A tryptophan on a loop of the immunity protein Imm1 marks the site considered here, which also takes in neighbouring strands and a helical stretch. Imm1 is the target, and the binder is a three-helix miniprotein. All structures and outcomes are computed predictions, not laboratory measurements.

Target sequence: MGSIEYRDALKAVLDAESQTLTARLSVLHSAAAVGADGVLIEVFVDQDAEGPFGVWARFEGADAFSLDRQLGDDRELFAVIWGEEGWEPAVPSRPSDWSRAHLADVIVEVVAEWINPLIPPGSPDLRWEVGTSDGARDPIRVGPHDD

Starting binder: SHPSKSVQKKLMKLRVKENDIKHEALDILKGDSEEKKKEAIQIYLKSKDIYDKSYELVKSTPSKPESQKKLDKILDVMLKAIDKLADKIEELGQ

Predicted complex (target, then binder):
Amino acid sequence: MGSIEYRDALKAVLDAESQTLTARLSVLHSAAAVGADGVLIEVFVDQDAEGPFGVWARFEGADAFSLDRQLGDDRELFAVIWGEEGWEPAVPSRPSDWSRAHLADVIVEVVAEWINPLIPPGSPDLRWEVGTSDGARDPIRVGPHDD
Amino acid sequence: SHPSKSVQKKLMKLRVKENDIKHEALDILKGDSEEKKKEAIQIYLKSKDIYDKSYELVKSTPSKPESQKKLDKILDVMLKAIDKLADKIEELGQ
């Protein structure tokens, strides 16, 4: 599968989850507006890098760790579960010529594209970013912001 | 083959919690003092205890023979994470 085909297939899967994402982003926004400098949306690629990944939010700022504990599972934005008939939802497999690092980079880019238009407006000092859980790349700034 | 959905959800939550604890410990260690080292050690000990209990839960969960190979790989990854936490605790205590 080529890069464009992978990205389009993944985006289609993510788009089906947009209503759930929008609700979760609203919860994160309300919590962050009171006590955080930012929200880092982190991609967790499965150990064997076959295709599945998770997406979770983490807060940034002085009270970030308390907010992380307070929100707990409400920070989960996307999950892939191995069901009886395959992955649920059915995300595309990693192309065989991609490294784990390249897969993670592409997933971060597609997740950022997915999340960007859905970030709630109205907290101009609040930074939203998408990155990897291990910090292996510079995060992508998302949502409304001054250029 | 793969673990049950419940086990998969627990494993992801464990990864997230470990990531949270790692970032909290790294932030605390920016203070670079004996008091901050002791505080970070307590955070790592809490993480290790959670991992130890989760490892035993996964290890004790009955599995079909065809899923056992995948489960063993997951257990090996968990054990290596426990060992890294123990090493970090020892390093900070020196």

Each candidate is made from the best design so far and compared with it, and only improvements are carried forward. Residues belong to the binder unless marked as the target's.

Q: K13, on helix 1, touches target W56 and forms a salt bridge with target D73, while V77, on helix 3, rests against target Q47. Is the K13N, V77Y candidate predicted to be a stronger binder?

A: No, it is predicted to bind about as well. N13 and Y77 keep the contacts with target W56 and Q47. The salt bridge goes, perhaps offset by a new one between K9 and target E76.

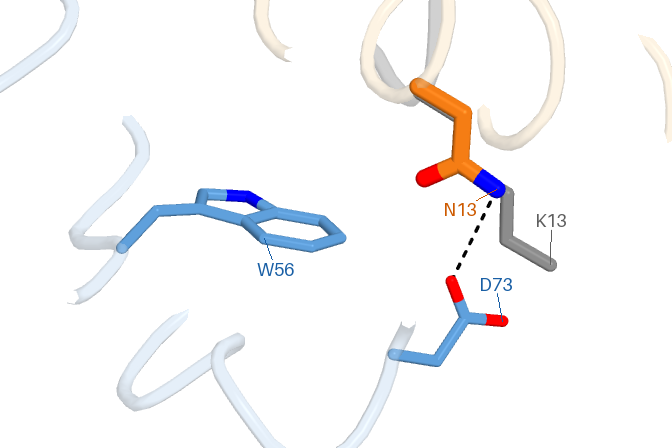
K13N is shown with the old side chain in gray, the new one in orange, and target W56 and D73 in blue. Dashes in these pictures mark polar contacts in a single prediction; the text counts only contacts that most of the models share.

Q: Q8 lies against target I81 and W82 and hydrogen-bonds to the latter's backbone. How does Q8L look for binding?

A: Unremarkable, with predicted binding unchanged. Leucine keeps only the contact with target W82, suggesting that the hydrogen bond is dispensable.

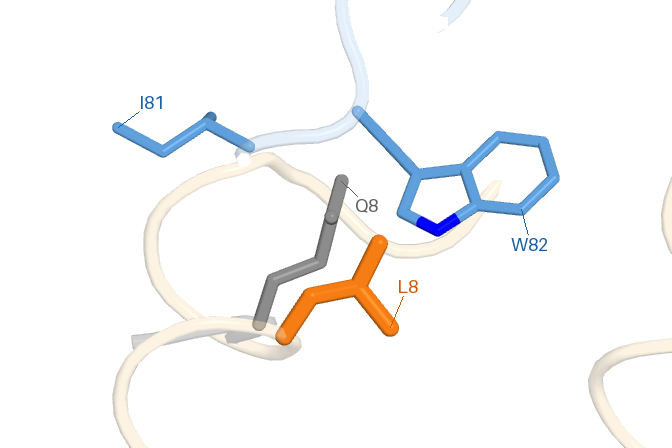
Q8L is shown beside target I81 and W82.

Q: K38, on helix 2, and K88, on helix 3, have no lasting contact with the target. Would the K38R, K88E candidate bind better or worse than the best design so far?

A: Better, by prediction, and both replacements are kept. Neither new side chain engages the target, so their contacts do not explain the gain. Elsewhere, R15 trades target F44 and V45 for a salt bridge with target D46, and K70 meets target W82.

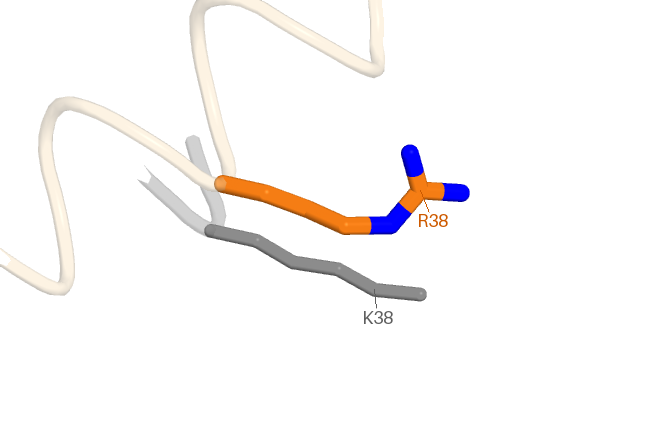
K38R is shown with no target residue near enough to draw.

Q: K5 leans on target I81 and pairs with target E88. What happens to binding when the binder carries K5R?

A: Predicted binding stays level. Arginine, also long and positive, makes the same contacts.

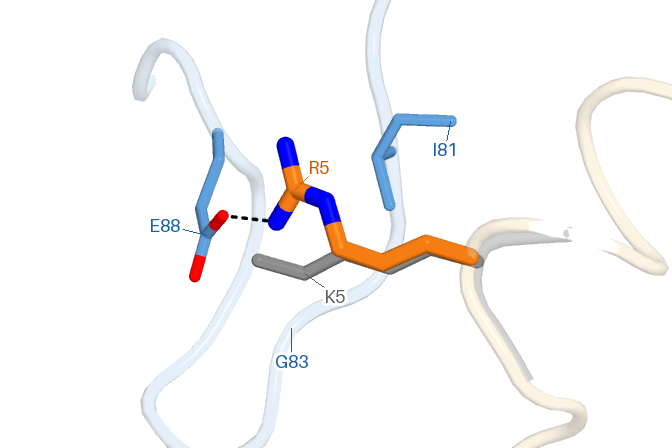
K5R is shown with target I81, G83 and E88.

Q: K9 touches target I81, D20 pairs with target R75 near target D68, and K73 touches target D48. Is the K9F, D20K, K73W candidate predicted to be a stronger binder?

A: No, it is predicted to be far weaker. It cannot be placed reliably on the target, so its contacts are unknown. Lysine at position 20 might repel target R75, but either new aromatic ring could also be responsible.

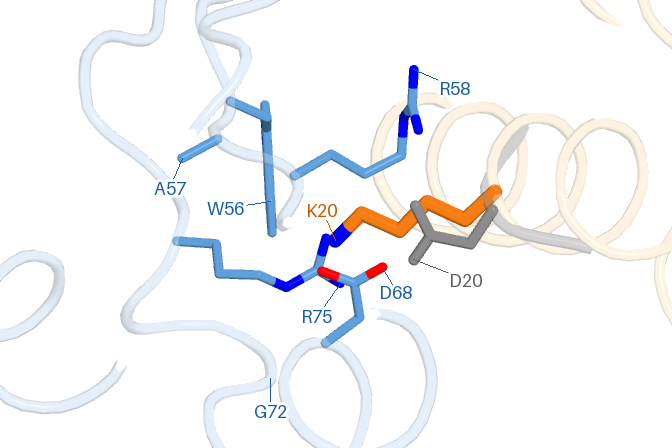
D20K is overlaid on the earlier design's pose, near target W56, R58, D68 and R75.

Q: H23 lies against and hydrogen-bonds to target R58, D27 touches target F65, and K70 pairs with target D48 while touching target W82. How do H23D, D27Y and K70H look for binding?

A: Poor; predicted binding deteriorates. D23 forms a salt bridge with target R58 but sits near the like charge of target E42. Y27 stays on target F65, and H70 keeps only target W82. Repulsion at position 23 or the lost pairing at 70 may be the cost.

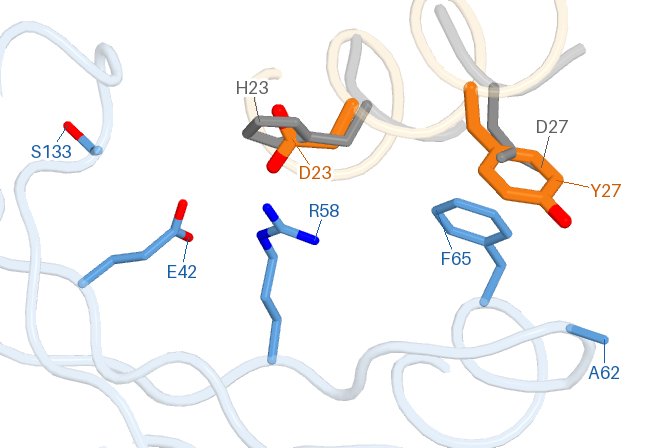
H23D and D27Y are shown with target E42, R58, F65 and S133.

Q: D20 pairs with target R75, K22 grazes target S133 and D134, and H23 hydrogen-bonds to target R58. Would the D20S, K22R, H23F candidate bind better or worse?

A: Neither; it is predicted to bind about the same. S20 and R22 only brush the target, while F23 rests on target R58 without a hydrogen bond. Packing by the ring may make up for the lost polar contacts.

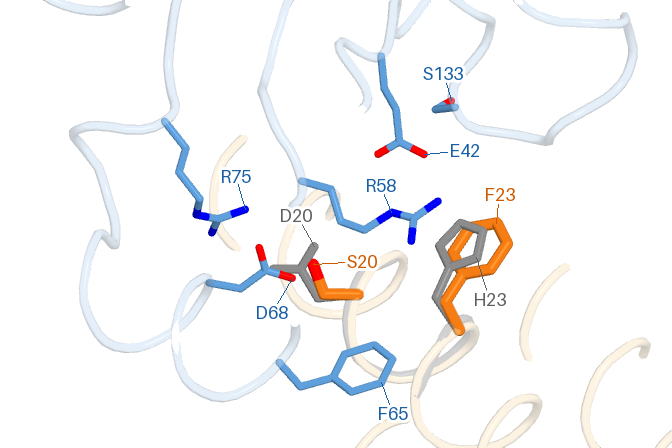
H23F and D20S are shown with target E42, R58, F65, D68 and R75.

Q: D20 and K70 form salt bridges with target R75 and D48, and K70 also touches target W82. What happens to binding with D20S and K70Y?

A: Binding is expected to deteriorate. Both residues lose their bridges, and Y70 leaves target W82 and merely skims target D46. Since the previous candidate tolerates D20S, K70Y is the likelier cause, though neither is tested alone.

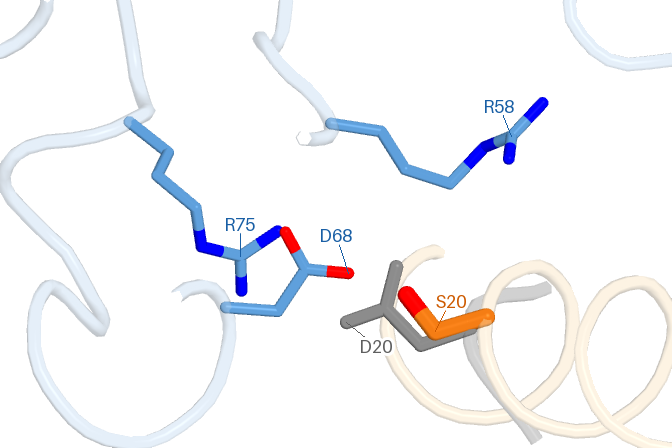
D20S is shown with target R58, D68 and R75.

Q: K80, on helix 3, has no regular partner on the target. Is the K80E candidate predicted to be a stronger binder?

A: No, it binds about as well in the model. E80 also stays clear of the target, probably why the charge reversal matters little.

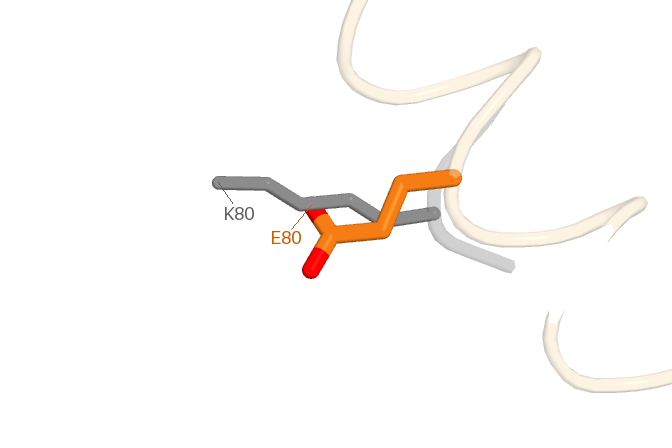
K80E is shown with no target residue in drawing range.

Q: K5 touches target I81 and pairs with target E88, while D20 pairs with target R75. How do K5M and D20N look for binding?

A: Unremarkable, with computed binding unchanged. M5 still lies on target I81, and N20 hydrogen-bonds to target R75. Neither salt bridge seems essential.

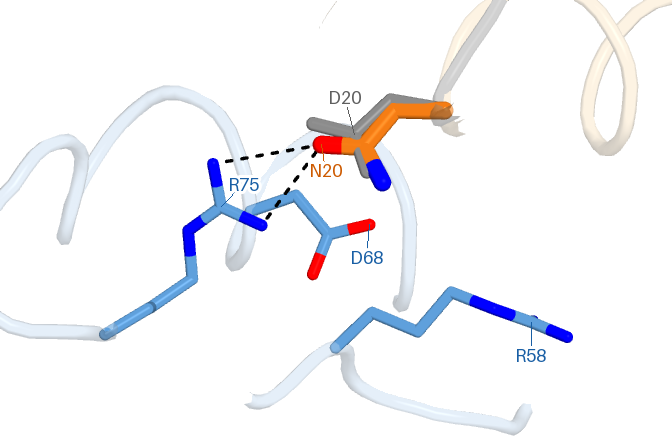
D20N is shown with target R58, D68 and R75.

Q: H2, in the opening loop, touches target W82, R15 pairs with target D46, and K73 touches target D48. Would the H2Y, R15W, K73Q candidate bind better or worse?

A: Better, the model predicts, and all three are carried forward. Y2 covers target W82 and G83, and W15 spreads over target F44, V45 and D46. Q73 lies along target D46, Q47 and D48, hydrogen-bonding to the backbone of the last two. Broader aromatic packing and the new hydrogen bonds plausibly help, but the credit cannot be divided.

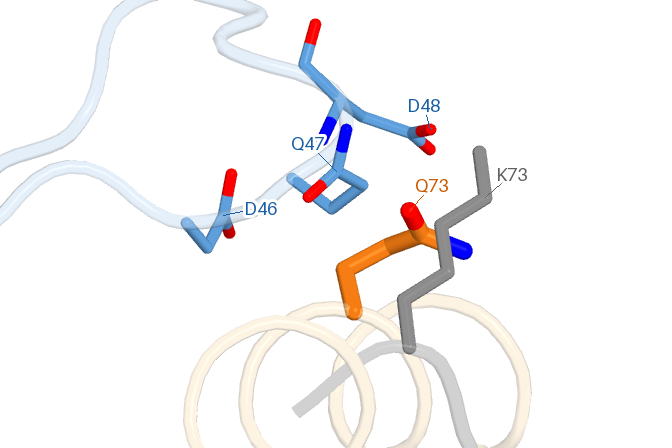
K73Q is shown with target D46, Q47 and D48.

Q: E24, on helix 1, touches target F65 and pairs with target R69. What happens to binding when the binder carries E24Q?

A: Binding is expected to stay level. Q24 keeps the contact with target F65 and loses the salt bridge, which apparently contributes little.

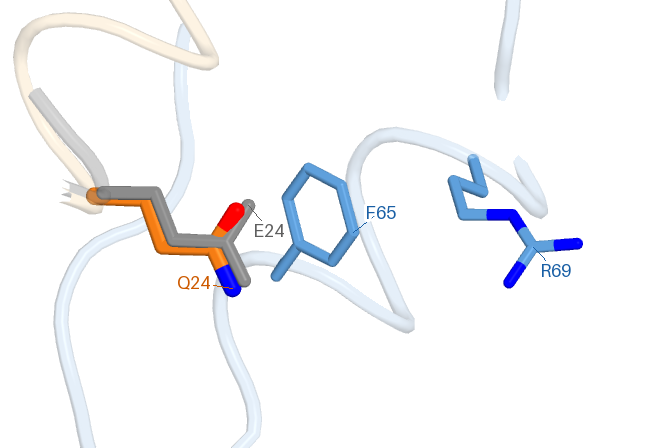
E24Q is shown with target F65 and R69.

Q: K70 now pairs with target E50 and still touches target W82. Is the K70E candidate predicted to be a stronger binder?

A: Yes, it is predicted to be stronger and becomes the best design so far. E70 has no persistent target contact, so the benefit seems indirect. Y2 gains a hydrogen bond to the backbone of target E84, and D20 and I21 meet target F65, while K13 loses some packing. The binder may be settling differently. Removing lysine is not clearly enough, since the candidates containing K70H and K70Y fare worse.

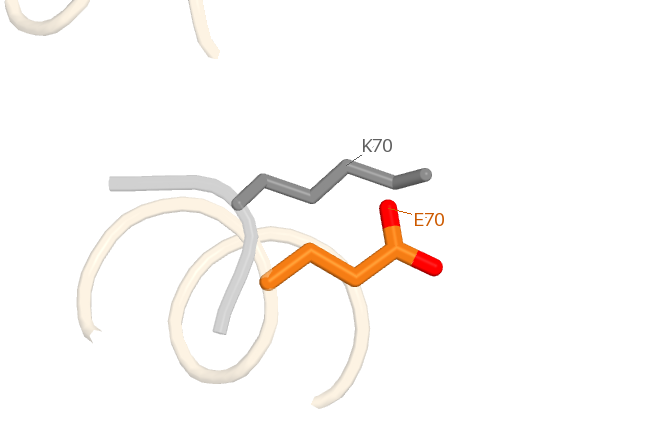
K70E is shown with the old binder overlaid on the new pose and no target residue near enough to draw.

Q: N19 hydrogen-bonds to target E42 and touches target F44, while H23 hydrogen-bonds to target R58 and the backbone of target S133. How do N19V and H23A look for binding?

A: Poor; modelled binding deteriorates. V19 touches target F44 and S133, and A23 touches target R58, but neither side chain can hydrogen-bond. Leaving this polar patch without partners, or losing the ring at 23, probably accounts for the decline.

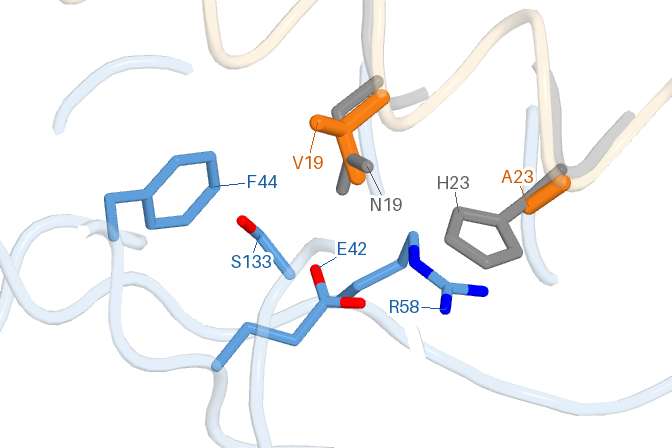
N19V and H23A are shown with target E42, F44, R58 and S133.

Q: K5 and K13 pair with target E88 and D73, and Y51, on helix 2, grazes target Q47. Would the K5E, K13R, Y51I candidate bind better or worse?

A: Neither; predicted binding is about the same. E5 loses its salt bridge but stays on target I81, R13 keeps target D73, and I51 is out of contact. Charge at position 5 again appears unimportant.

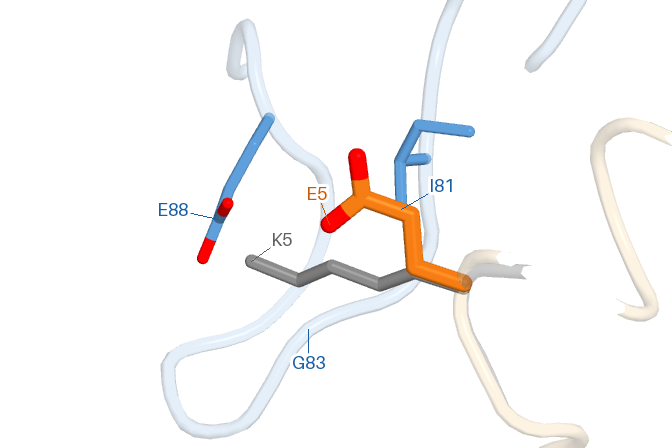
K5E is shown with target I81, G83 and E88.

Q: E24 rests on target F65, while on helix 2, Y55 touches target Q47 and K59 pairs with target D48. What happens to binding with E24R, Y55N and K59R?

A: Computed binding stays level. R24 and R59 keep the same partners, and N55 loses a contact that is probably minor.

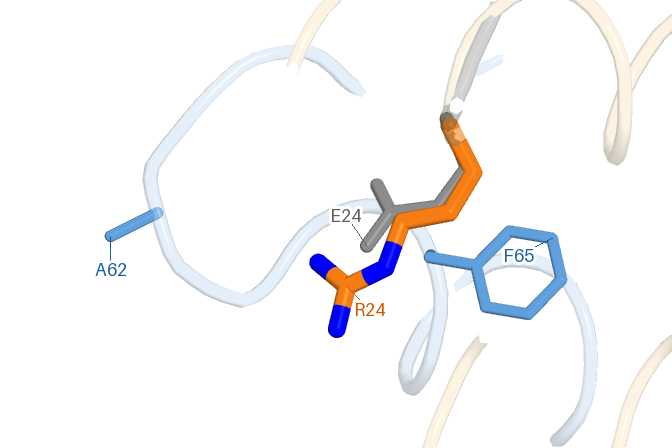
E24R is shown with target A62 and F65.

The best design overall carries H2Y, R15W, K38R, K70E, K73Q and K88E. Its interface is modelled with confidence, and it is predicted to bind far better than the starting binder.

Final binder: SYPSKSVQKKLMKLWVKENDIKHEALDILKGDSEEKKREAIQIYLKSKDIYDKSYELVKSTPSKPESQKELDQILDVMLKAIDKLADEIEELGQ

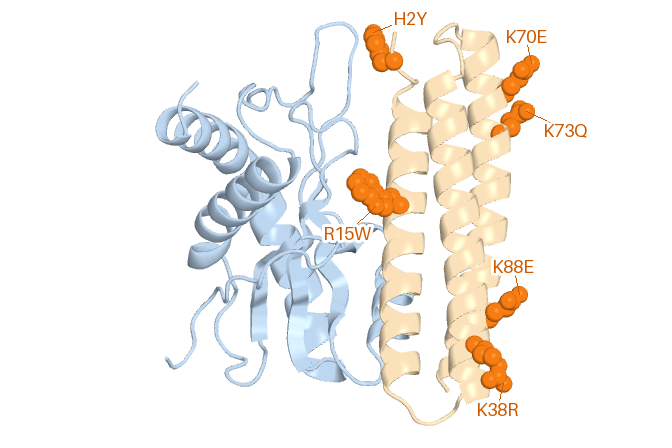
The final complex is shown with the target in pale blue, the binder in pale orange and the changed side chains as orange spheres.

The predictions favor an interface carried by helix 1, with hydrophobic M12 and V16 on target F44 and W56. Aromatic residues at 2 and 15 and glutamine at 73 are favored as a group. So is the pair R38 and E88, which, like E70, helps without steady target contact. A86, D87, I89 and E90, on helix 3, meet the target's helix around its F65 and R69, though their contribution is untested.

Positions 5, 8, 13 and 24 accept varied side chains that keep some contact, and their polar bonds appear optional. The patch around target E42 and R58 seems more selective, favoring a hydrogen-bonding residue at 19 and a ring at 23. Position 20 accepts aspartate or a small neutral polar residue. On the evidence of combined replacements only, the predictions argue against lysine at 20, aromatic residues at 9 and 73, aspartate at 23, histidine or tyrosine at 70, and small nonpolar side chains at both 19 and 23.